Scientist: The target is an archaeal 4Fe-4S ferredoxin-type domain-containing protein.

Target sequence: MNRDKHLSGELINFSKKIGIDIIGFADPKDFAKFKEDNRPIAYLNSVKTVIIFGIHLYDVILDAWSLDQSTGKSFHYLDSILENRALRIERFLQNKEFESKIMPYNPGIYLKDSAVLAGLGFIGKNNLLISSKYGPQVRLRAVITNAPLLTDKNNHESSKCGECDKCIQACPAEALTVEGYDKKACYSYNMSNLKKLSNYTSIWCNVCIDVCPFNDEKFKSNLKGFSL

Starting minibinder: MKLNVDYEAIKNLHADRLKRFLFAFFRKALREIKDPEKRRELIRDYFRQLVEIFKHFKGKYNDEQKQSFFNFFKFVIDLYELTPEEVLEAL

Structure prediction before any mutation:
Amino acid sequence: MNRDKHLSGELINFSKKIGIDIIGFADPKDFAKFKEDNRPIAYLNSVKTVIIFGIHLYDVILDAWSLDQSTGKSFHYLDSILENRALRIERFLQNKEFESKIMPYNPGIYLKDSAVLAGLGFIGKNNLLISSKYGPQVRLRAVITNAPLLTDKNNHESSKCGECDKCIQACPAEALTVEGYDKKACYSYNMSNLKKLSNYTSIWCNVCIDVCPFNDEKFKSNLKGFSL
Amino acid sequence: MKLNVDYEAIKNLHADRLKRFLFAFFRKALREIKDPEKRRELIRDYFRQLVEIFKHFKGKYNDEQKQSFFNFFKFVIDLYELTPEEVLEAL
């Protein structure tokens, strides 16, 4: 398949103008190792590129969400930004007569694995994307498309955590071990210990982000002693 | 602290980048203040400044940019529990 380097450069430049902090392109063929429902082709038969992009979590409080107690609906501000950016990417592609589909946060394709396959970083011991630019301080969304963008071909980055185990030692749910991530333990801990920042807002545990040495020190945030 | 905004210098910034810069500045400044009354004053001043910036540029914003500001207003209001009076005083 011939990939369009010029189109890829145009999209990258556009992404910078609209406030996307990281962006990469993965080949749908690299998703064959996942279950059928987690492959891009399940959602767009003509797919040629997985666009994975992210926003810098420069303050972890942005990951908080609000609950409208009258309707029971929730609002996650940082994801609303990612959705806006996804819509802008989709319009860019539509103006060039390409098909696309905005992937939800879940269910669907695995966003952190997409980012690794796109060359944006590796999966750390905290089971998060450790992005090359911002460490674990990113949130991701994806757009899949039949636009033939220039995809990353060397997506086998090994972990750079080395001997560090700070996230394993600090996890209050004891959900992180050398054997991996126990998502049930993490979920159960958060459901029993959800941190309320106000009567209207809550935030999921961020300890494994906060202690990670790959954080940008300038933008580090610590909610343990935080007074809102 | 005073949030003086040079509207000419920022008129071409993307709305979401502007919100990001102001939020980062506000959060850094708030961490330096321990007095609850002064902290609350800064929170009110921050929200007032956000509304003033939106009012100044809304004629240039498309619907997506306007919605982005409304979403951010809701986030700040909910996070800091701004009262209806505090919100109305900013409008």
């Amino acid at each position: 398949m011939n990939r369009d380097k010029h189109l890829s450069g145009e999209l990258i430049n556009f992404s910078k103008k609209i406030g996307i902090d990281i962006i990469g392109f993965a080949d749908p063929k690299d998703f064959a190792k996942f279950k059928e429902d987690n492959r891009p082709i399940a959602y767009l038969n003509s797919v040629k590129t997985v666009i994975i992009f992210g926003i810098h979590l420069y303050d972890v409080i942005l990951d908080a969400w609000s609950l409208d107690q009258s309707t029971g609906k929730s609002f996650h501000y940082l994801d609303s930004i990612l959705e806006n950016r996804a819509l802008r990417i989709e319009r860019f592609l539509q103006n060039k007569e390409f098909e696309s589909k905005i992937m939800p946060y879940n269910p669907g394709i695995y966003l952190k694995d997409s980012a690794v396959l796109a060359g944006l970083g590796f999966i750390g011991k905290n089971n998060l994307l450790i992005s090359s630019k911002y460490g674990p301080q990113v949130r991701l969304r994806a757009v899949i498309t039949n636009a033939p963008l220039l995809t990353d071909k060397n997506n086998h980055e090994s972990s750079k955590c080395g001997e560090c185990d700070k996230c394993i030692q600090a996890c209050p749910a004891e959900a992180l071990t050398v054997e991996g991530y126990d998502k049930k333990a993490c979920y159960s801990y958060n459901m029993s210990n959800l941190k309320k920042l106000s009567n209207y807002t809550s935030i999921w545990c961020n300890v494994c982000i906060d202690v990670c040495p790959f954080n940008d020190e300038k933008f580090k945030s610590n909610l343990k002693g935080f007074s809102l | 602290m005073k949030l003086n905004v040079d509207y000419e210098a920022i008129k071409n910034l993307h709305a979401d980048r502007l919100k990001r810069f102001l939020f980062a500045f506000f959060r850094k400044a708030l961490r330096e203040i321990k007095d609850p009354e002064k902290r609350r004053e800064l929170i009110r001043d921050y929200f007032r400044q956000l509304v003033e910036i939106f009012k100044h540029f809304k004629g240039k914003y498309n619907d997506e940019q306007k919605q982005s500001f409304f979403n951010f207003f809701k986030f700040v209001i909910d996070l800091y529990e701004l009262t209806p009076e505090e919100v109305l005083e900013a409008l």

Colleague: All structures and changes in binding here are predicted, not measured.

Scientist: After mutating the binder's F to W at position 75, L to S at 79 and E to N at 81, how well does it bind?

Colleague: Far less well, by prediction. Originally, F75 rests on target L62 and Y77, L79 fills a patch around target I61 and L197, and E81 hydrogen-bonds to target N199. Serine may be too small and polar for that patch, but the variant has no reliable pose to inspect.

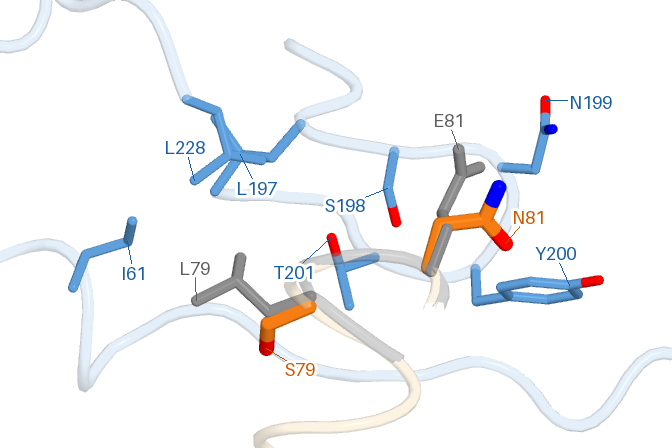
L to S at 79 and E to N at 81, overlaid on the earlier pose near target I61, L197 and N199, with old side chains gray, new ones orange and target residues blue. These views use one predicted model apiece and draw its polar contacts as dashes; the discussion ignores those that don't recur across predictions.

Scientist: Back on the starting design, would F to K at 21, L to F at 22 and E to L at 64 change binding?

Colleague: Yes, predicted binding is stronger, making this the best design so far. E64 only grazes the target, whereas L64 lies against target L87, R88 and R91, and its backbone hydrogen-bonds to target N84 and R88. Leucine may suit those arginines' nonpolar stems. Positions 21 and 22 make no consistent contact yet could still contribute.

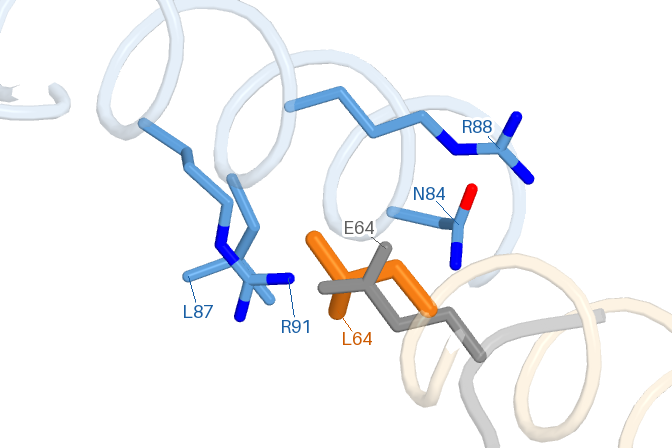
E to L at 64, beside target N84, L87, R88 and R91.

Scientist: Does adding A to E at 24, D to R at 63 and K to H at 74 make it stickier?

Colleague: No, it is predicted to be far less sticky. Binder D63 forms a salt bridge with target R91, and arginine replaces that with a probably repulsive pair of positive charges. H74 also loses the lysine's contact with target F75, although E24 gains packing against target Y58.

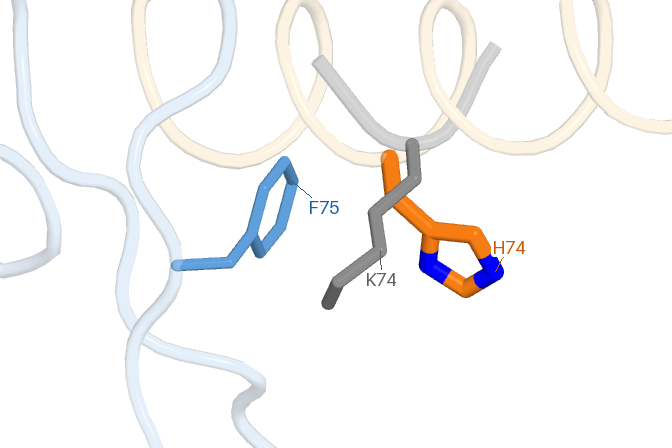
K to H at 74, with target F75.

Scientist: Would F to Y at 23, F to W at 75 and E to A at 81 mature affinity?

Colleague: No, predicted affinity erodes sharply. Binder F23 sits against target Y58, I61 and L62, where an added hydroxyl may be hard to bury, and alanine cannot make E81's side-chain hydrogen bonds. With no dependable pose, these explanations are tentative.

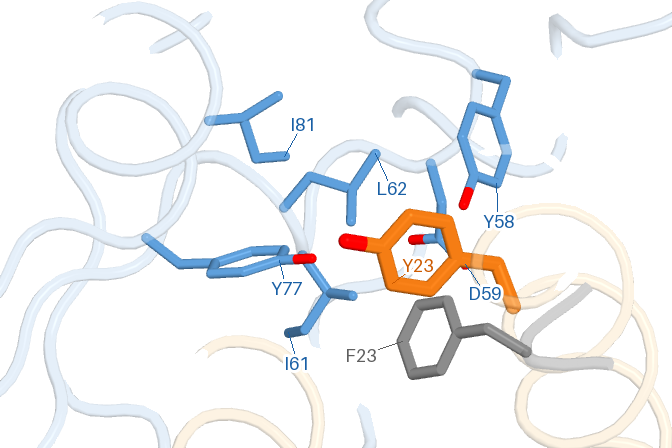
F to Y at 23, overlaid on the earlier pose near target Y58, I61 and L62.

Scientist: How well does it bind after S to L at 68, N to Y at 71 and L to I at 79?

Colleague: Much less well, the prediction says. L68 and Y71 add packing, but I79 keeps only target I61 and T201, losing L197 and L228. Isoleucine branches nearer the backbone and may lack the reach this patch needs.

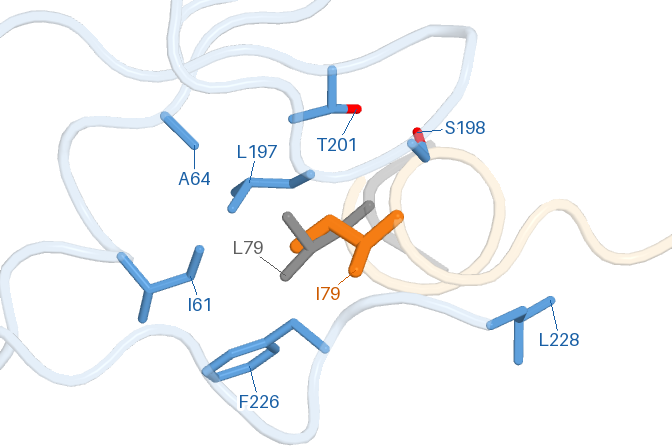
L to I at 79, with target I61, L197, T201 and L228.

Scientist: Would R to T at 17 and L to I at 18 leave it binding any differently?

Colleague: Yes, it is predicted to bind far more strongly and becomes the best design so far. Neither position touches the target much, before or after. However, the pose shifts and the binder's N-terminus engages the target's tail: M1 meets target L228, V5 meets target F226, and N4 pairs backbones with target S227. The benefit therefore seems indirect.

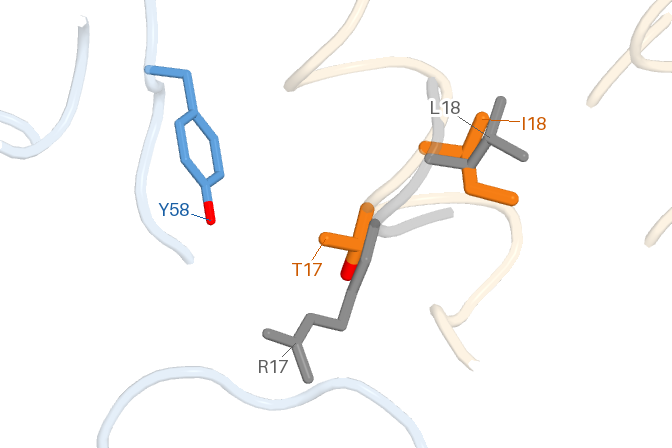
R to T at 17 and L to I at 18, with target Y58 and the old binder overlaid on the new pose.

Scientist: Building on that, do K to I at 2 and N to Q at 4 make it stickier?

Colleague: No, it is modelled as about equally sticky, so neither is kept. Position 2 still only brushes the target. Q4 retains the hydrogen bond to target S227, plausibly because that bond uses backbone atoms alone.

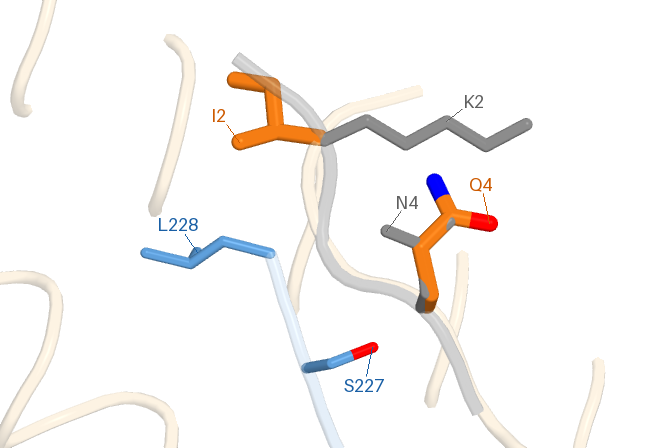
K to I at 2 and N to Q at 4, beside target S227 and L228.

Scientist: Would M to R at 1 and K to R at 28 count as affinity-maturing?

Colleague: No, computed affinity falls steeply. R1 loses methionine's nonpolar packing against target L228, and R28 hardly reaches target L223. The previous variant loses that M1 contact harmlessly, so other changes may matter more, such as binder R20 letting go of target H56 and L62.

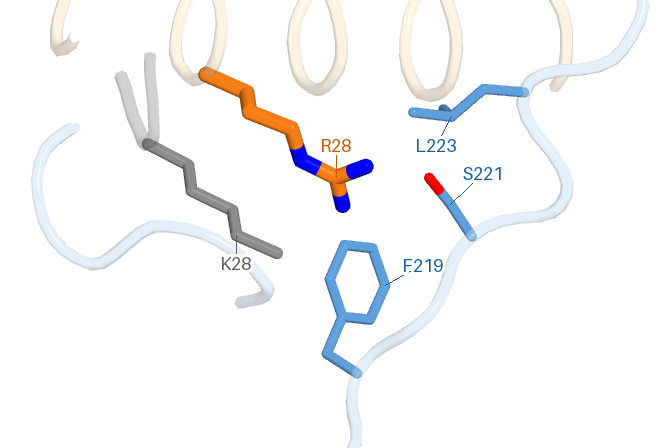
K to R at 28, with target F219, S221 and L223.

Scientist: After N to I at 4, H to I at 14 and D to T at 78, how does binding fare?

Colleague: It is predicted to be far weaker. The pose shifts, and the N-terminus loses its backbone bonds to target G225 and S227. I14 trades target I18 and G19 for K17, while T78 keeps target S66 but loses Y200 and the backbone bond to S198. No single mutation can take the blame.

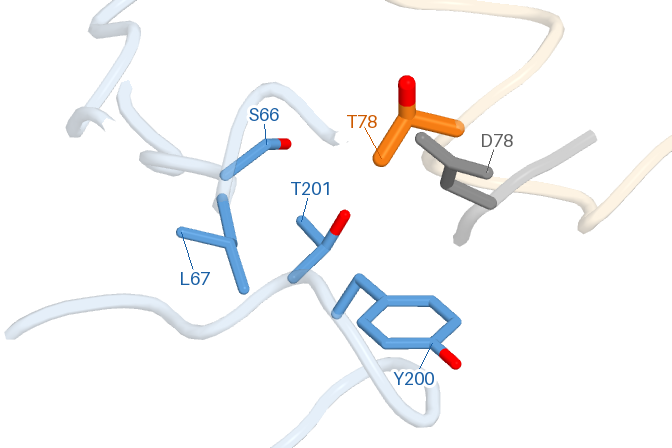
D to T at 78, near target S66 and Y200.

Scientist: Would I to H at 10, F to M at 23 and L to K at 64 alter binding?

Colleague: Yes, modelled binding weakens greatly, and the pose moves. H10 loses isoleucine's contact with target F226, and M23 leaves target D59, I61 and L62 for Y77. A flexible methionine may hold that patch less well than a flat ring. Position 64 has little contact either way.

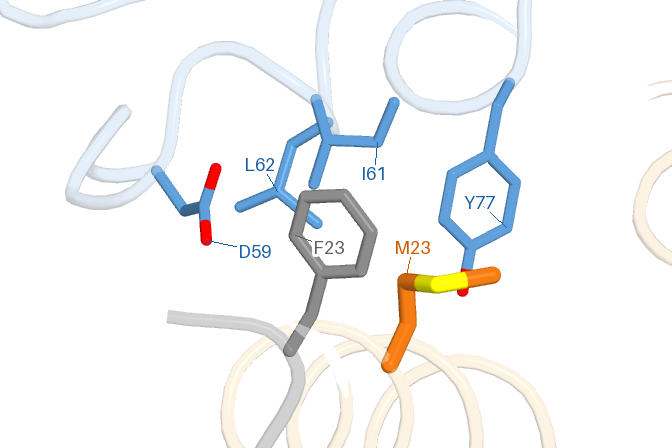
F to M at 23, with target D59, I61, L62 and Y77.

Scientist: Do I to W at 10 and R to I at 20 make the binder stickier?

Colleague: No, it is expected to be less sticky. W10 extends the contact at target F226 back to L223 and bonds to the target's backbone. But I20, while still touching target Y58 and L62, loses the salt bridge to target D21 and the hydrogen bond to H56. Those polar losses may outweigh the extra packing.

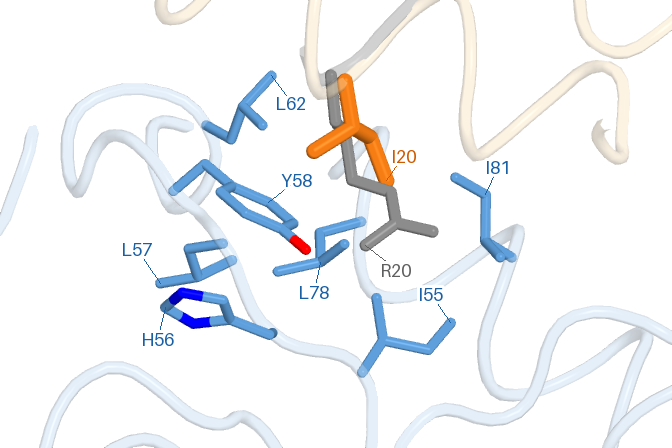
R to I at 20, among target I55, H56, Y58 and L62.

Scientist: Would K to W at 19, K to F at 21 and E to M at 81 mature affinity?

Colleague: No, predicted affinity drops a long way. W19 gains target I81 and F21 adds target F226, but M81 loses glutamate's whole grip on the target's S198 to Y200 loop. Methionine cannot replace those hydrogen bonds to target N199, which may explain the drop.

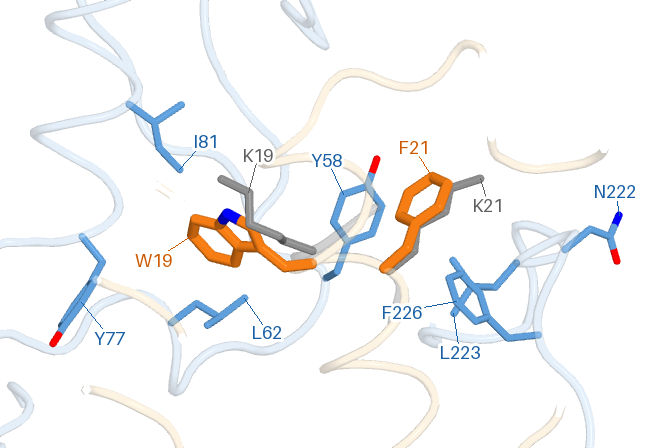
K to W at 19 and K to F at 21, with target Y58, I81, L223 and F226.

Scientist: How well does it bind with M to F at 1 and L to N at 3?

Colleague: Far less well, by prediction. M1 leans on target L228 and L3 skims the same tail, but neither replacement holds a contact. Binder R20 also loses its bond to target H56, so the cost may extend beyond the terminus.

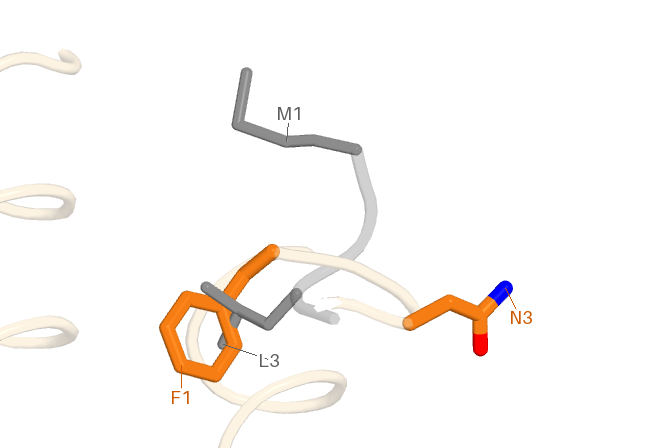
M to F at 1 and L to N at 3, with the old binder overlaid on the new pose and no target residue near enough to draw.

Scientist: Would D to S at 16 and D to Y at 78 make any difference?

Colleague: Yes, predicted binding is weaker. Y78 adds packing and hydrogen bonds with target D68 and Q69, but neutral S16 loses the salt bridge to target R85. The pose also shifts, and N-terminal contacts with the target's tail are lost.

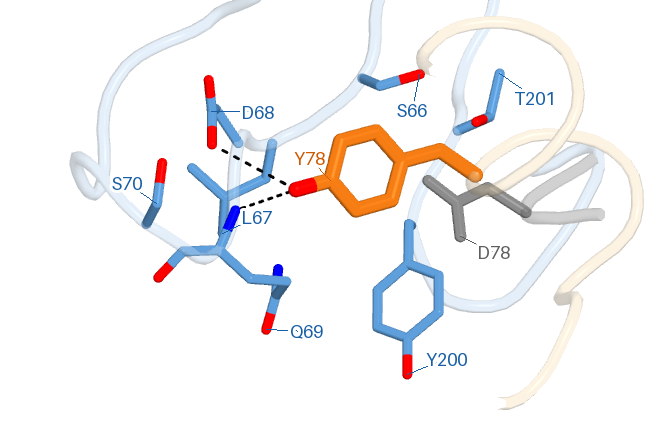
D to Y at 78, beside target S66, D68, Q69 and Y200.

Scientist: Does D to Y at 78 make it stickier when combined instead with K to A at 2 and N to E at 4?

Colleague: No, predicted stickiness is about the same, so the best design so far stands. A2 remains peripheral, E4 keeps the backbone bond to target S227, and Y78 again reaches target D68 and Q69. Tyrosine seems tolerable, which points to S16 in the previous variant without proving it responsible.

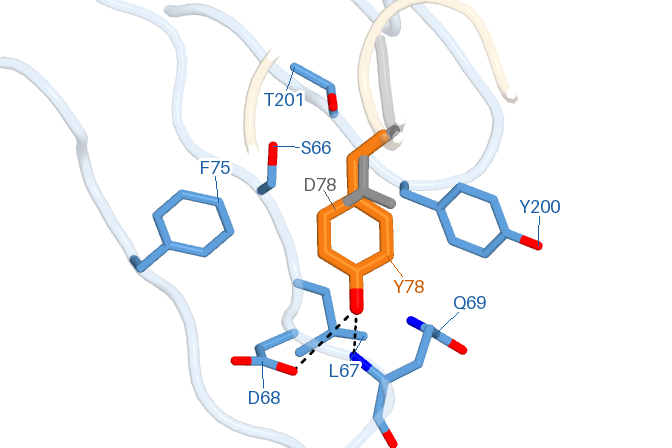
D to Y at 78, with target D68, Q69, F75 and Y200.

Scientist: Would K to Q at 21 and N to F at 71 be affinity-maturing?

Colleague: No, computed affinity declines. F71 keeps target F75 and adds Y77, S80 and I81, while Q21 exchanges target Y58 for F226. Binder H14, D16 and R20 each lose a contact, so the new packing may come at their expense.

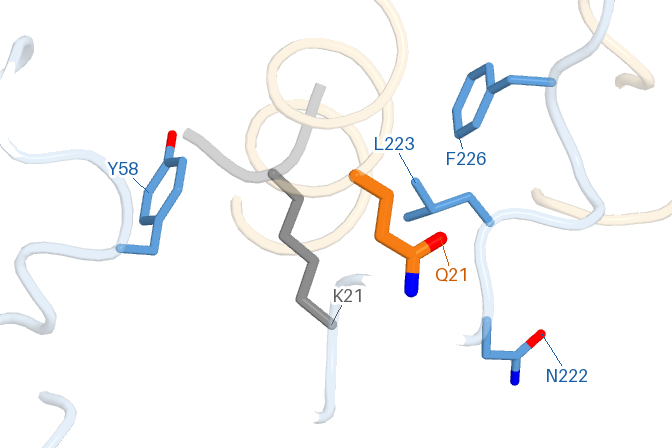
K to Q at 21, near target Y58, L223 and F226.

Scientist: Which design comes out best overall?

Colleague: The one with R to T at 17, L to I at 18, F to K at 21, L to F at 22 and E to L at 64. It is predicted to bind far better than the start, with a confidently modelled interface.

Final sequence: MKLNVDYEAIKNLHADTIKRKFFAFFRKALREIKDPEKRRELIRDYFRQLVEIFKHFKGKYNDLQKQSFFNFFKFVIDLYELTPEEVLEAL

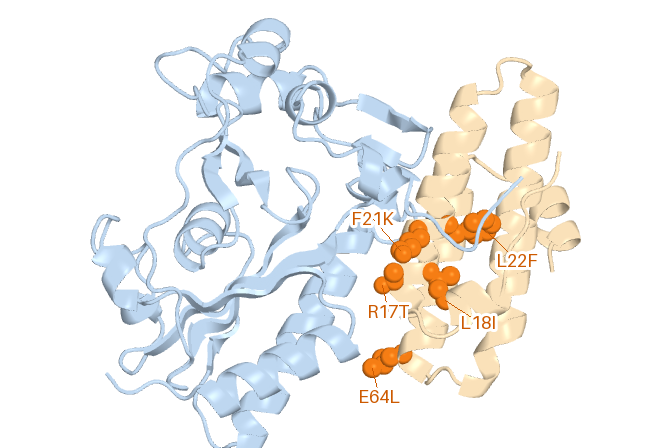
The final complex, with the target pale blue, the binder pale orange and side chains that differ from the start as orange spheres.

Scientist: What does this target want from a binder?

Colleague: The mutations come in groups, so individual roles are inferred. The predictions favor matched charges: binder D16 against target R85, R20 against target D21, and R27 and R31 against target D59. They favor well-fitted nonpolar side chains, with F23 on target I61 and L62, and L79 on target I61, L197 and T201. At 81, they favor a glutamate that hydrogen-bonds to target N199.

They also favor T17 and I18 together, with a pose that lays the binder's N-terminus along the target's tail. There, nonpolar V5, I10 and F22 meet target F226, M1 meets target L228, and N4 and D6 supply backbone hydrogen bonds. Binder positions 2 and 4 tolerate some variation while that pairing survives.

The predictions argue against removing the charges at binder 16, 20 or 81, reshaping 23 or 79, or putting a positive charge beside target R91. Added aromatic bulk often makes more contacts, but no variant here with extra aromatic contacts at a mutated position improves predicted binding.